A binder for the DeoR C-terminal sensor domain-containing protein from Pedobacter faces a mixed chemical problem. The site combines a greasy patch of proline, valine and leucine with acidic and basic side chains, so a partner must cover hydrocarbon without stranding charges away from water. All structures and binding outcomes here come from computation, not measurement.

The target sequence: MLLTICVKEAKINIAKKIVPLIQDEMVILIGGGDIAIELVKQLPETLVATFFTISPLVAVELTKFQNLEVVLIGGLFSKDAKITFGGHVINQITEIKADLCIVEANGLHPKNGLTDSELAISQLKKAMLNAAQRSAILCYAERLNTSLKTRVAKLNEIDYLVTELDKSDKKLKAYQAAFLQKGQLTPVFI

The starting design, an 87-residue helical minibinder: GEKYEDAREYFKNYAKRFAERLLELAKRFGMDESDFLVYAEIYGEFFFFRLKNNRKYKLNEEQLMEFKKEFREEFQKFLKEFREEKK

Predicted structure:
Amino acid sequence: MLLTICVKEAKINIAKKIVPLIQDEMVILIGGGDIAIELVKQLPETLVATFFTISPLVAVELTKFQNLEVVLIGGLFSKDAKITFGGHVINQITEIKADLCIVEANGLHPKNGLTDSELAISQLKKAMLNAAQRSAILCYAERLNTSLKTRVAKLNEIDYLVTELDKSDKKLKAYQAAFLQKGQLTPVFI
Amino acid sequence: GEKYEDAREYFKNYAKRFAERLLELAKRFGMDESDFLVYAEIYGEFFFFRLKNNRKYKLNEEQLMEFKKEFREEFQKFLKEFREEKK
């Protein structure tokens, strides 16, 4: 019960931080996961935008808004991740020009970057990042400093990192130190 | 000409509507000033991208720089409003 309450608070806090990134007339490419569903629930009712998603659950949630265009990208379906994936999905994603990509991290590490457990999912997330002008990575604090089998992206290939932690939290220092070596403000912690 | 003035009005209205939404979200979510400034900077990047890639108005370089300057001046008004509302 306490753990379940903590997870609900974390996803709500992360979702609140994402909503201001989403603006009228944007094209958004969004992944799956419970943070993405929570984010959609918090969108302004007046938002006018286009969403491409690989998640049927996110797509259904988006249908509750009158001014959103929703495109569900179909293909092979992962029962575990509850998203579409595979070559046909990736081919469709490469034709998208998105303003913002929103992807949940399964593993994030100061040196190893954004990682995932399955190569097919890592390839999908990589294609999503490459299809957008800017990328936001959603990461529960408990997944910080973790590395899984396959790399999706380096930290310097990510624009925004969003956690439930305050951006001044000491757990984020190692991620900021890696950025400072390049003299750039990427990723931006929100 | 008239086409330039139409583009100017469109982008001013777009920028104004976005800034008003940011102020509303700032109240709703209890943003502090440092968070507000991060979102405002991100908004400026997106606004510039929309200006540069707009197919209807096709602004030249001089027009783009003028709109960027006007956006920055207008944004200072919204930042002042945010600071006053936090009091």

Each step makes substitutions in the best design so far, called the reference, and is compared with it.

Step 1. After Arg28 to Ser and Tyr39 to Val, does the binder hold the target more or less avidly?

Result: Far less avidly, the model predicts. Arg28, on binder helix 1, hydrogen-bonds to the backbone of target Gln42; serine bonds to Lys16 instead. Tyr39, on helix 2, bonds to the target's Lys17 backbone and covers Pro20, Leu21 and Ile190. Valine, probably too short, makes no lasting contact, and the binder shifts position.

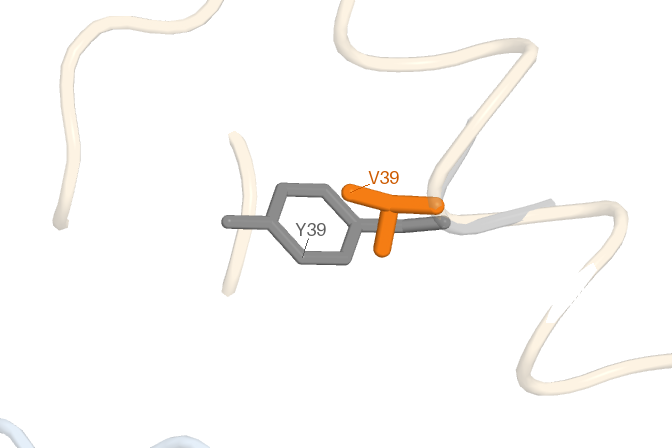
Tyr39 to Val, with the old binder overlaid on the new pose; close-ups show old side chains gray, new ones orange and target residues blue, though none is near enough here. Dashes in these pictures mark polar contacts in a single prediction; only those that persist from model to model count as bonds in the text.

Step 2. Does pairing Tyr10 to Phe with Arg17 to Gln do anything to binding?

Result: Yes, predicted binding weakens sharply. On helix 1, Tyr10 hydrogen-bonds to target Glu25, and Arg17 forms salt bridges with Asp24 and Glu25. The variant cannot be placed reliably, perhaps because removing both a hydroxyl and a positive charge leaves these acids poorly partnered.

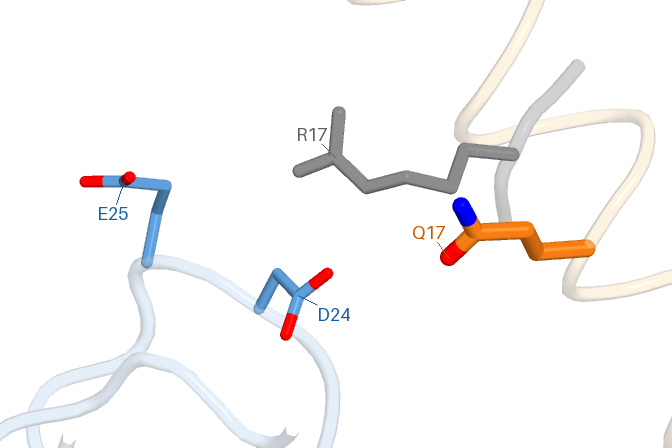
Arg17 to Gln, with target Asp24 and Glu25.

Step 3. True or false: Leu22 to Ile with Arg50 to Met changes binding very little.

Result: False; modelled binding deteriorates badly. Leu22, on helix 1, only grazes target Pro20, while Arg50, on helix 2, engages both the charge and the backbone of Glu25. Methionine can do neither, a plausible cause, although the variant has no trustworthy pose to inspect.

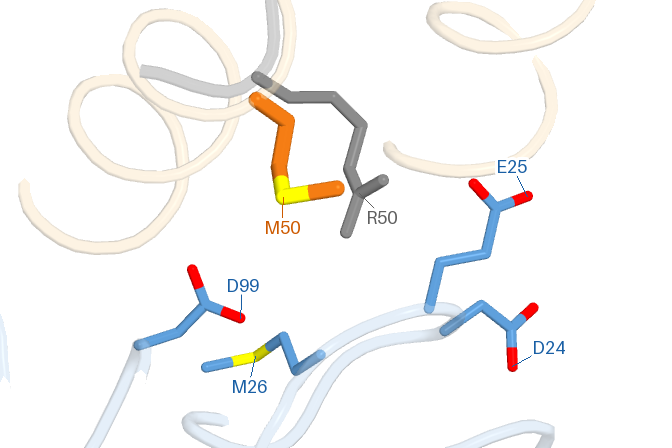
Arg50 to Met, overlaid on the earlier pose, with target Asp24, Glu25, Met26 and Asp99.

Step 4. What happens when the binder carries Tyr39 to Trp and Arg50 to Tyr?

Result: Predicted binding falls steeply, again without a dependable pose. Tryptophan is bulkier than Tyr39 and lacks the hydroxyl suited to the target's Lys17 backbone. Tyrosine at 50 offers Glu25 no countercharge. Either could be responsible.

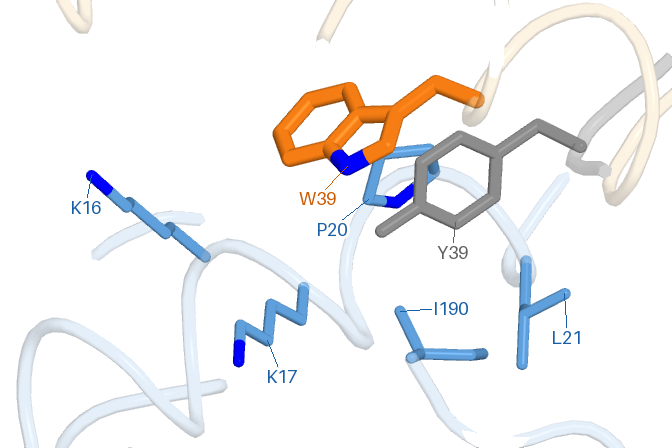
Tyr39 to Trp, with target Lys16, Lys17, Pro20, Leu21 and Ile190.

Step 5. Weaker or stronger: the binder with Arg28 to Tyr and Asp35 to Gln?

Result: Neither, by prediction, and the starting design remains the reference. Tyr28 leaves target Gln42 to lie against Asn13 and Lys16, hydrogen-bonding to Asn13. On helix 2, Gln35 trades a salt bridge with Lys167 for a hydrogen bond to Asp166. The pose moves and binder Arg21 loses its bonds to Asp24 and Thr46, so gains and losses may cancel.

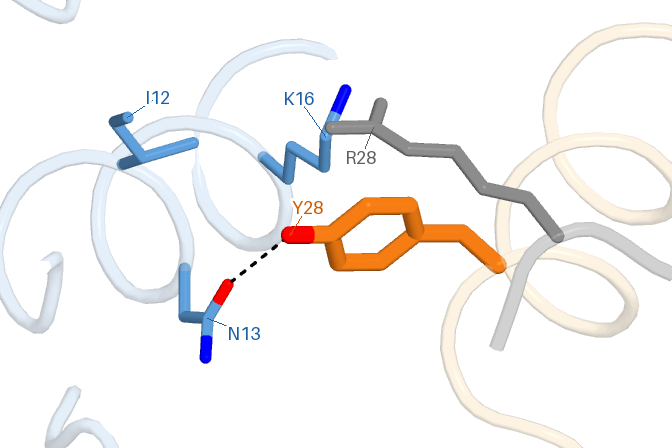
Arg28 to Tyr, with the old binder overlaid on the new pose, near target Ile12, Asn13 and Lys16.

Step 6. After Tyr14 to Arg and Phe18 to Ala, is binding more or less avid?

Result: More avid, the model suggests, and both helix 1 substitutions enter the reference. Tyr14 lies against target Asp24 and Glu25; arginine adds a salt bridge to Glu25, while binder Tyr10 and Arg17 give up their bonds to these acids. Ala18 loses phenylalanine's contact with Gln23, and binder Arg21 now rests on Pro44. A well-placed charge may explain the gain, but so may the room freed at 18.

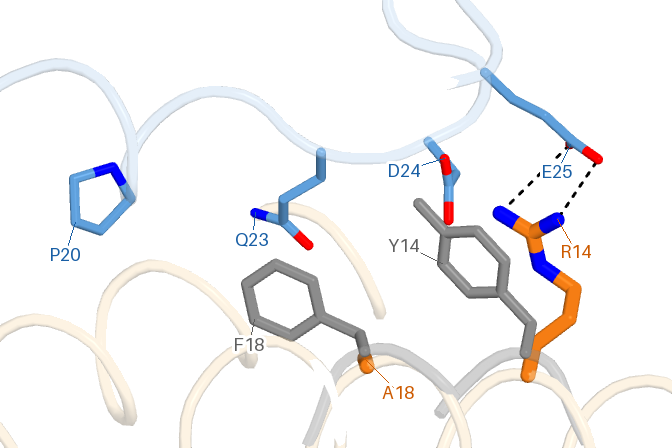
Tyr14 to Arg and Phe18 to Ala, with target Pro20, Gln23, Asp24 and Glu25.

Step 7. Does combining Arg21 to Gln with Ile42 to Leu affect binding at all?

Result: Yes, it greatly weakens predicted binding. From helix 1, Arg21 forms a salt bridge with target Asp24, hydrogen-bonds to Thr46 and leans on Pro44. Shorter, neutral glutamine only brushes the surface. Leu42, on helix 2, keeps isoleucine's contacts with Leu21 and Tyr160, so the visible damage is mainly at 21.

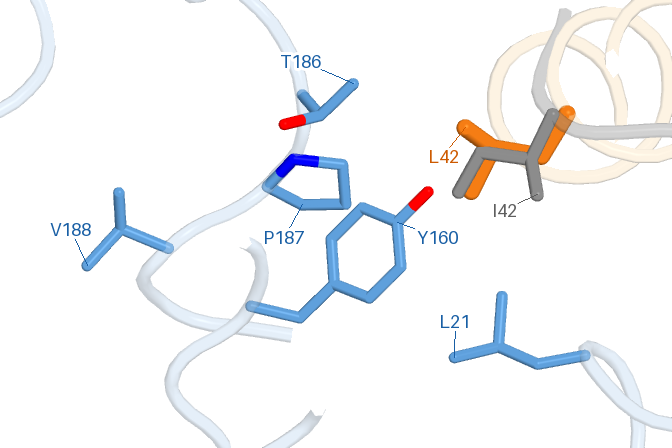
Ile42 to Leu, with target Leu21, Tyr160, Thr186, Pro187 and Val188.

Step 8. True or false: Phe49 to Asp with Glu70 to Asp leaves binding much as it is.

Result: False; computed binding improves, and both substitutions are carried forward. Phe49, on helix 2, hardly reaches target Gln133. Aspartate sits against it and forms a salt bridge with Arg134, a natural fit for this polar edge. Binder Ile42 and Phe46 also gain packing on Ile190 and Leu21, respectively. Position 70, on helix 3, has no stable target contact either way, making Asp49 the likelier contributor.

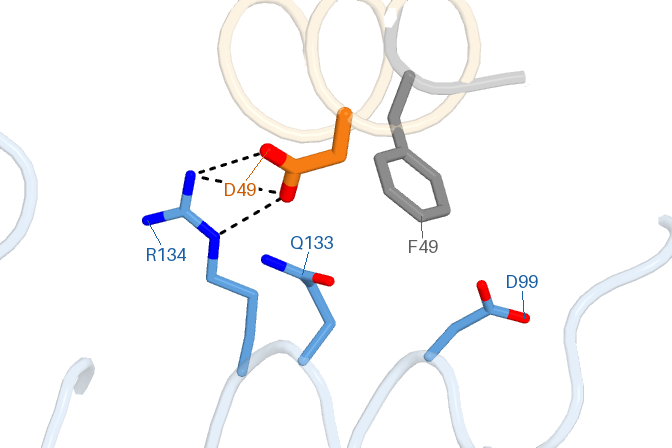
Phe49 to Asp, with target Asp99, Gln133 and Arg134.

Step 9. What happens to binding with Phe29 to Ser and Glu45 to Tyr?

Result: It is predicted to deteriorate greatly. Phe29, on helix 1, covers target Lys16 and Val19, contacts that serine loses. Glu45, on helix 2, pairs with Arg134 and hydrogen-bonds to Tyr160 and Gln184. Tyrosine still bonds to Arg134 but supplies no charge, so both positions probably suffer.

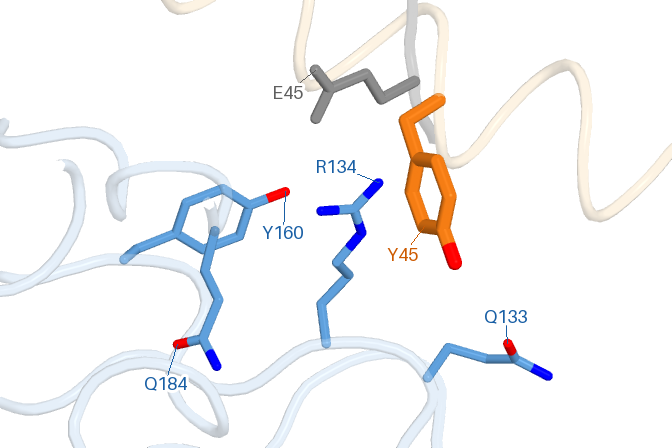
Glu45 to Tyr, with target Gln133, Arg134, Tyr160 and Gln184.

Step 10. Weaker or stronger: the binder with Met31 to Gly and Ile42 to Leu?

Result: Much weaker in the model, with no reliable placement. Met31, in the loop after helix 1, rests on target Pro20; glycine removes that side chain and may loosen the loop. Leucine alters the branching that Ile42 presents to Leu21, Tyr160 and Ile190. It has now featured in two large setbacks, but never alone.

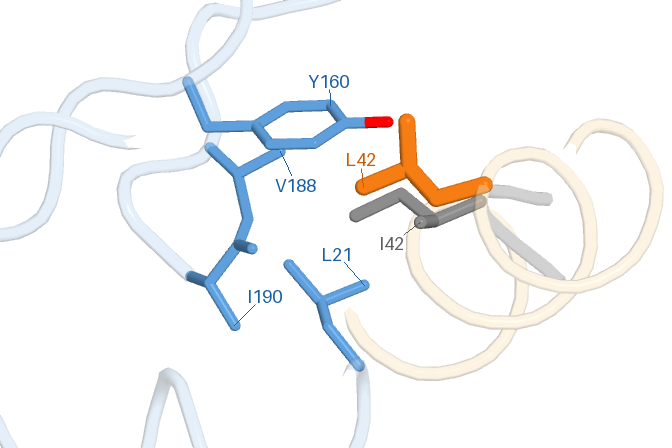
Ile42 to Leu, with target Leu21, Tyr160, Val188 and Ile190.

Step 11. After Tyr10 to Glu and Arg21 to His, does the binder bind more or less avidly?

Result: Less avidly, by prediction. Tyr10 only skims target Glu25 in this reference, and glutamate makes no lasting contact. Histidine, shorter than arginine and mostly neutral, loses Asp24, Pro44 and Thr46, which looks like the greater cost.

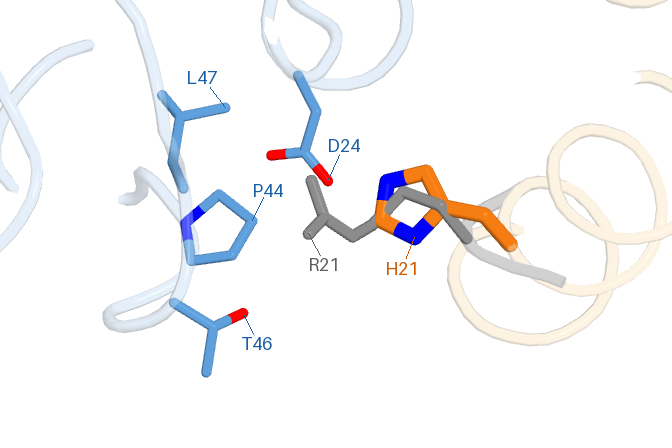
Arg21 to His, with target Asp24, Pro44, Thr46 and Leu47.

Step 12. Does Phe29 to Trp with Arg50 to Ile make any difference?

Result: Yes, modelled binding is far weaker. Trp29 keeps target Lys16 and Val19 and adds Pro20, but binder Leu25 loses Val19 and Met31 loses Pro20, hinting at crowding. Arg50 only skirts the acidic area around Glu25 and Asp99, yet isoleucine removes a charge that may help from a distance. The contacts don't fully explain so large a drop.

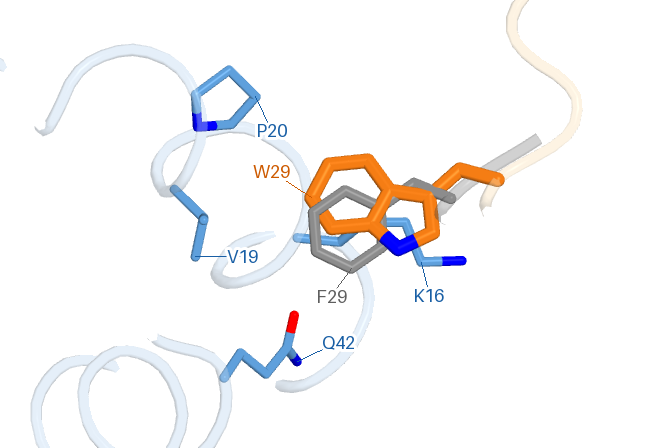
Phe29 to Trp, with target Lys16, Val19, Pro20 and Gln42.

Step 13. True or false: Arg14 to Lys with Arg21 to Met barely changes binding.

Result: False; predicted binding declines. Lys14 preserves the salt bridge with target Glu25 but loses arginine's hydrogen bond to the Asp24 backbone. Met21 finds Leu47, yet cannot replace the polar links to Asp24 and Thr46. Some helix 2 packing also slips.

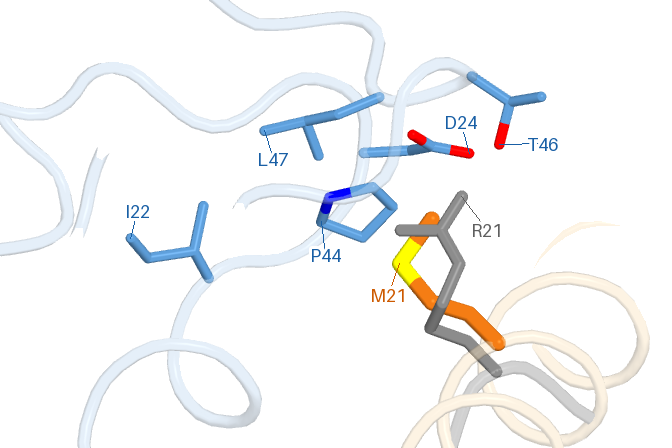
Arg21 to Met, with target Ile22, Asp24, Pro44, Thr46 and Leu47.

Step 14. What happens when the binder carries Arg21 to Leu and Gly44 to Ala?

Result: Binding is expected to deteriorate. Leucine keeps the contact with target Pro44 but forfeits the bonds to Asp24 and Thr46. Position 44, on helix 2, has no sustained target contact before or after. Hydrocarbon alone seems insufficient at 21.

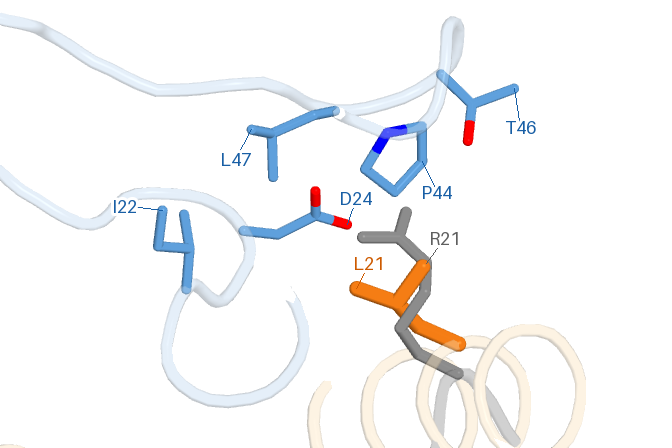
Arg21 to Leu, with target Ile22, Asp24, Pro44, Thr46 and Leu47.

Step 15. Weaker or stronger: the binder with Leu25 to Asp and Ala40 to Leu?

Result: Far weaker, the model predicts. Leu25, on helix 1, covers target Val19 and Pro20. Aspartate keeps only Pro20 and puts a charge against a greasy surface, which is probably costly. Position 40, on helix 2, stays off the target, though a bulky leucine could disturb the binder's own packing.

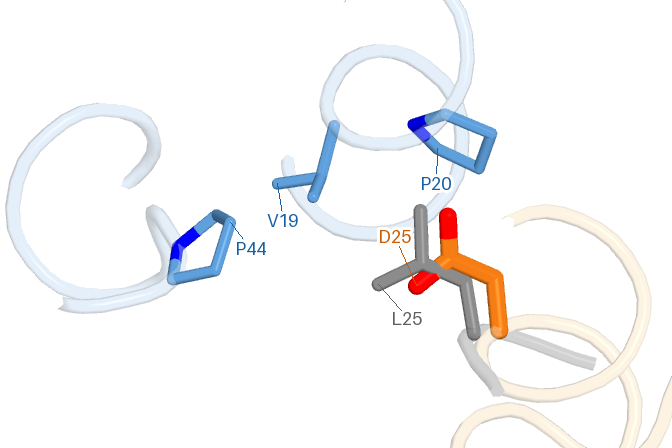
Leu25 to Asp, with target Val19, Pro20 and Pro44.

The best design is the reference from step 8, carrying Tyr14 to Arg, Phe18 to Ala, Phe49 to Asp and Glu70 to Asp. It is predicted to bind far better than the start, with a confidently modelled interface.

Its sequence: GEKYEDAREYFKNRAKRAAERLLELAKRFGMDESDFLVYAEIYGEFFFDRLKNNRKYKLNEEQLMEFKKDFREEFQKFLKEFREEKK

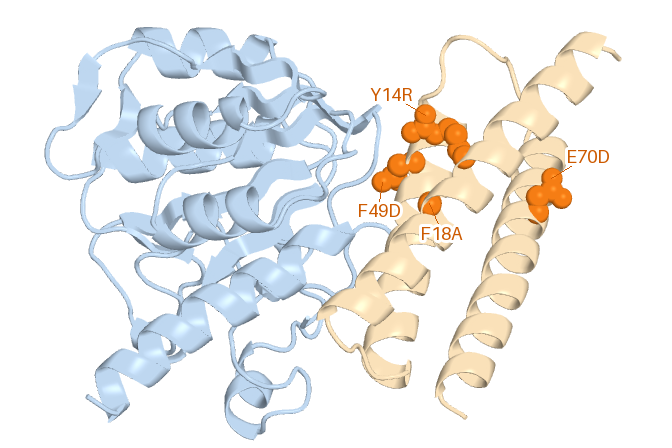
The final complex, with the target pale blue, the binder pale orange and the side chains that differ from the start as orange spheres.

So what does this target want? Substitutions came in pairs, so single-position lessons are inferences. The predictions favor a hydrophobic center: binder Leu25, Phe29 and Met31 over the target's Val19 and Pro20 patch, and Tyr39, Ile42 and Phe46 around its Leu21. Around that center they favor matched charges, with binder Arg14 and Arg21 facing Glu25 and Asp24, and binder Glu45 and Asp49 facing Arg134. Arginine looks especially apt at 21, where it combines reach, charge and hydrogen bonding, and is worth keeping at 50. Positions 28 and 35 appear more negotiable.

The predictions argue against shrinking or charging the hydrophobic side chains, enlarging those at 29 and 39 to tryptophan, and stripping the charge from positions 21, 45 or 50.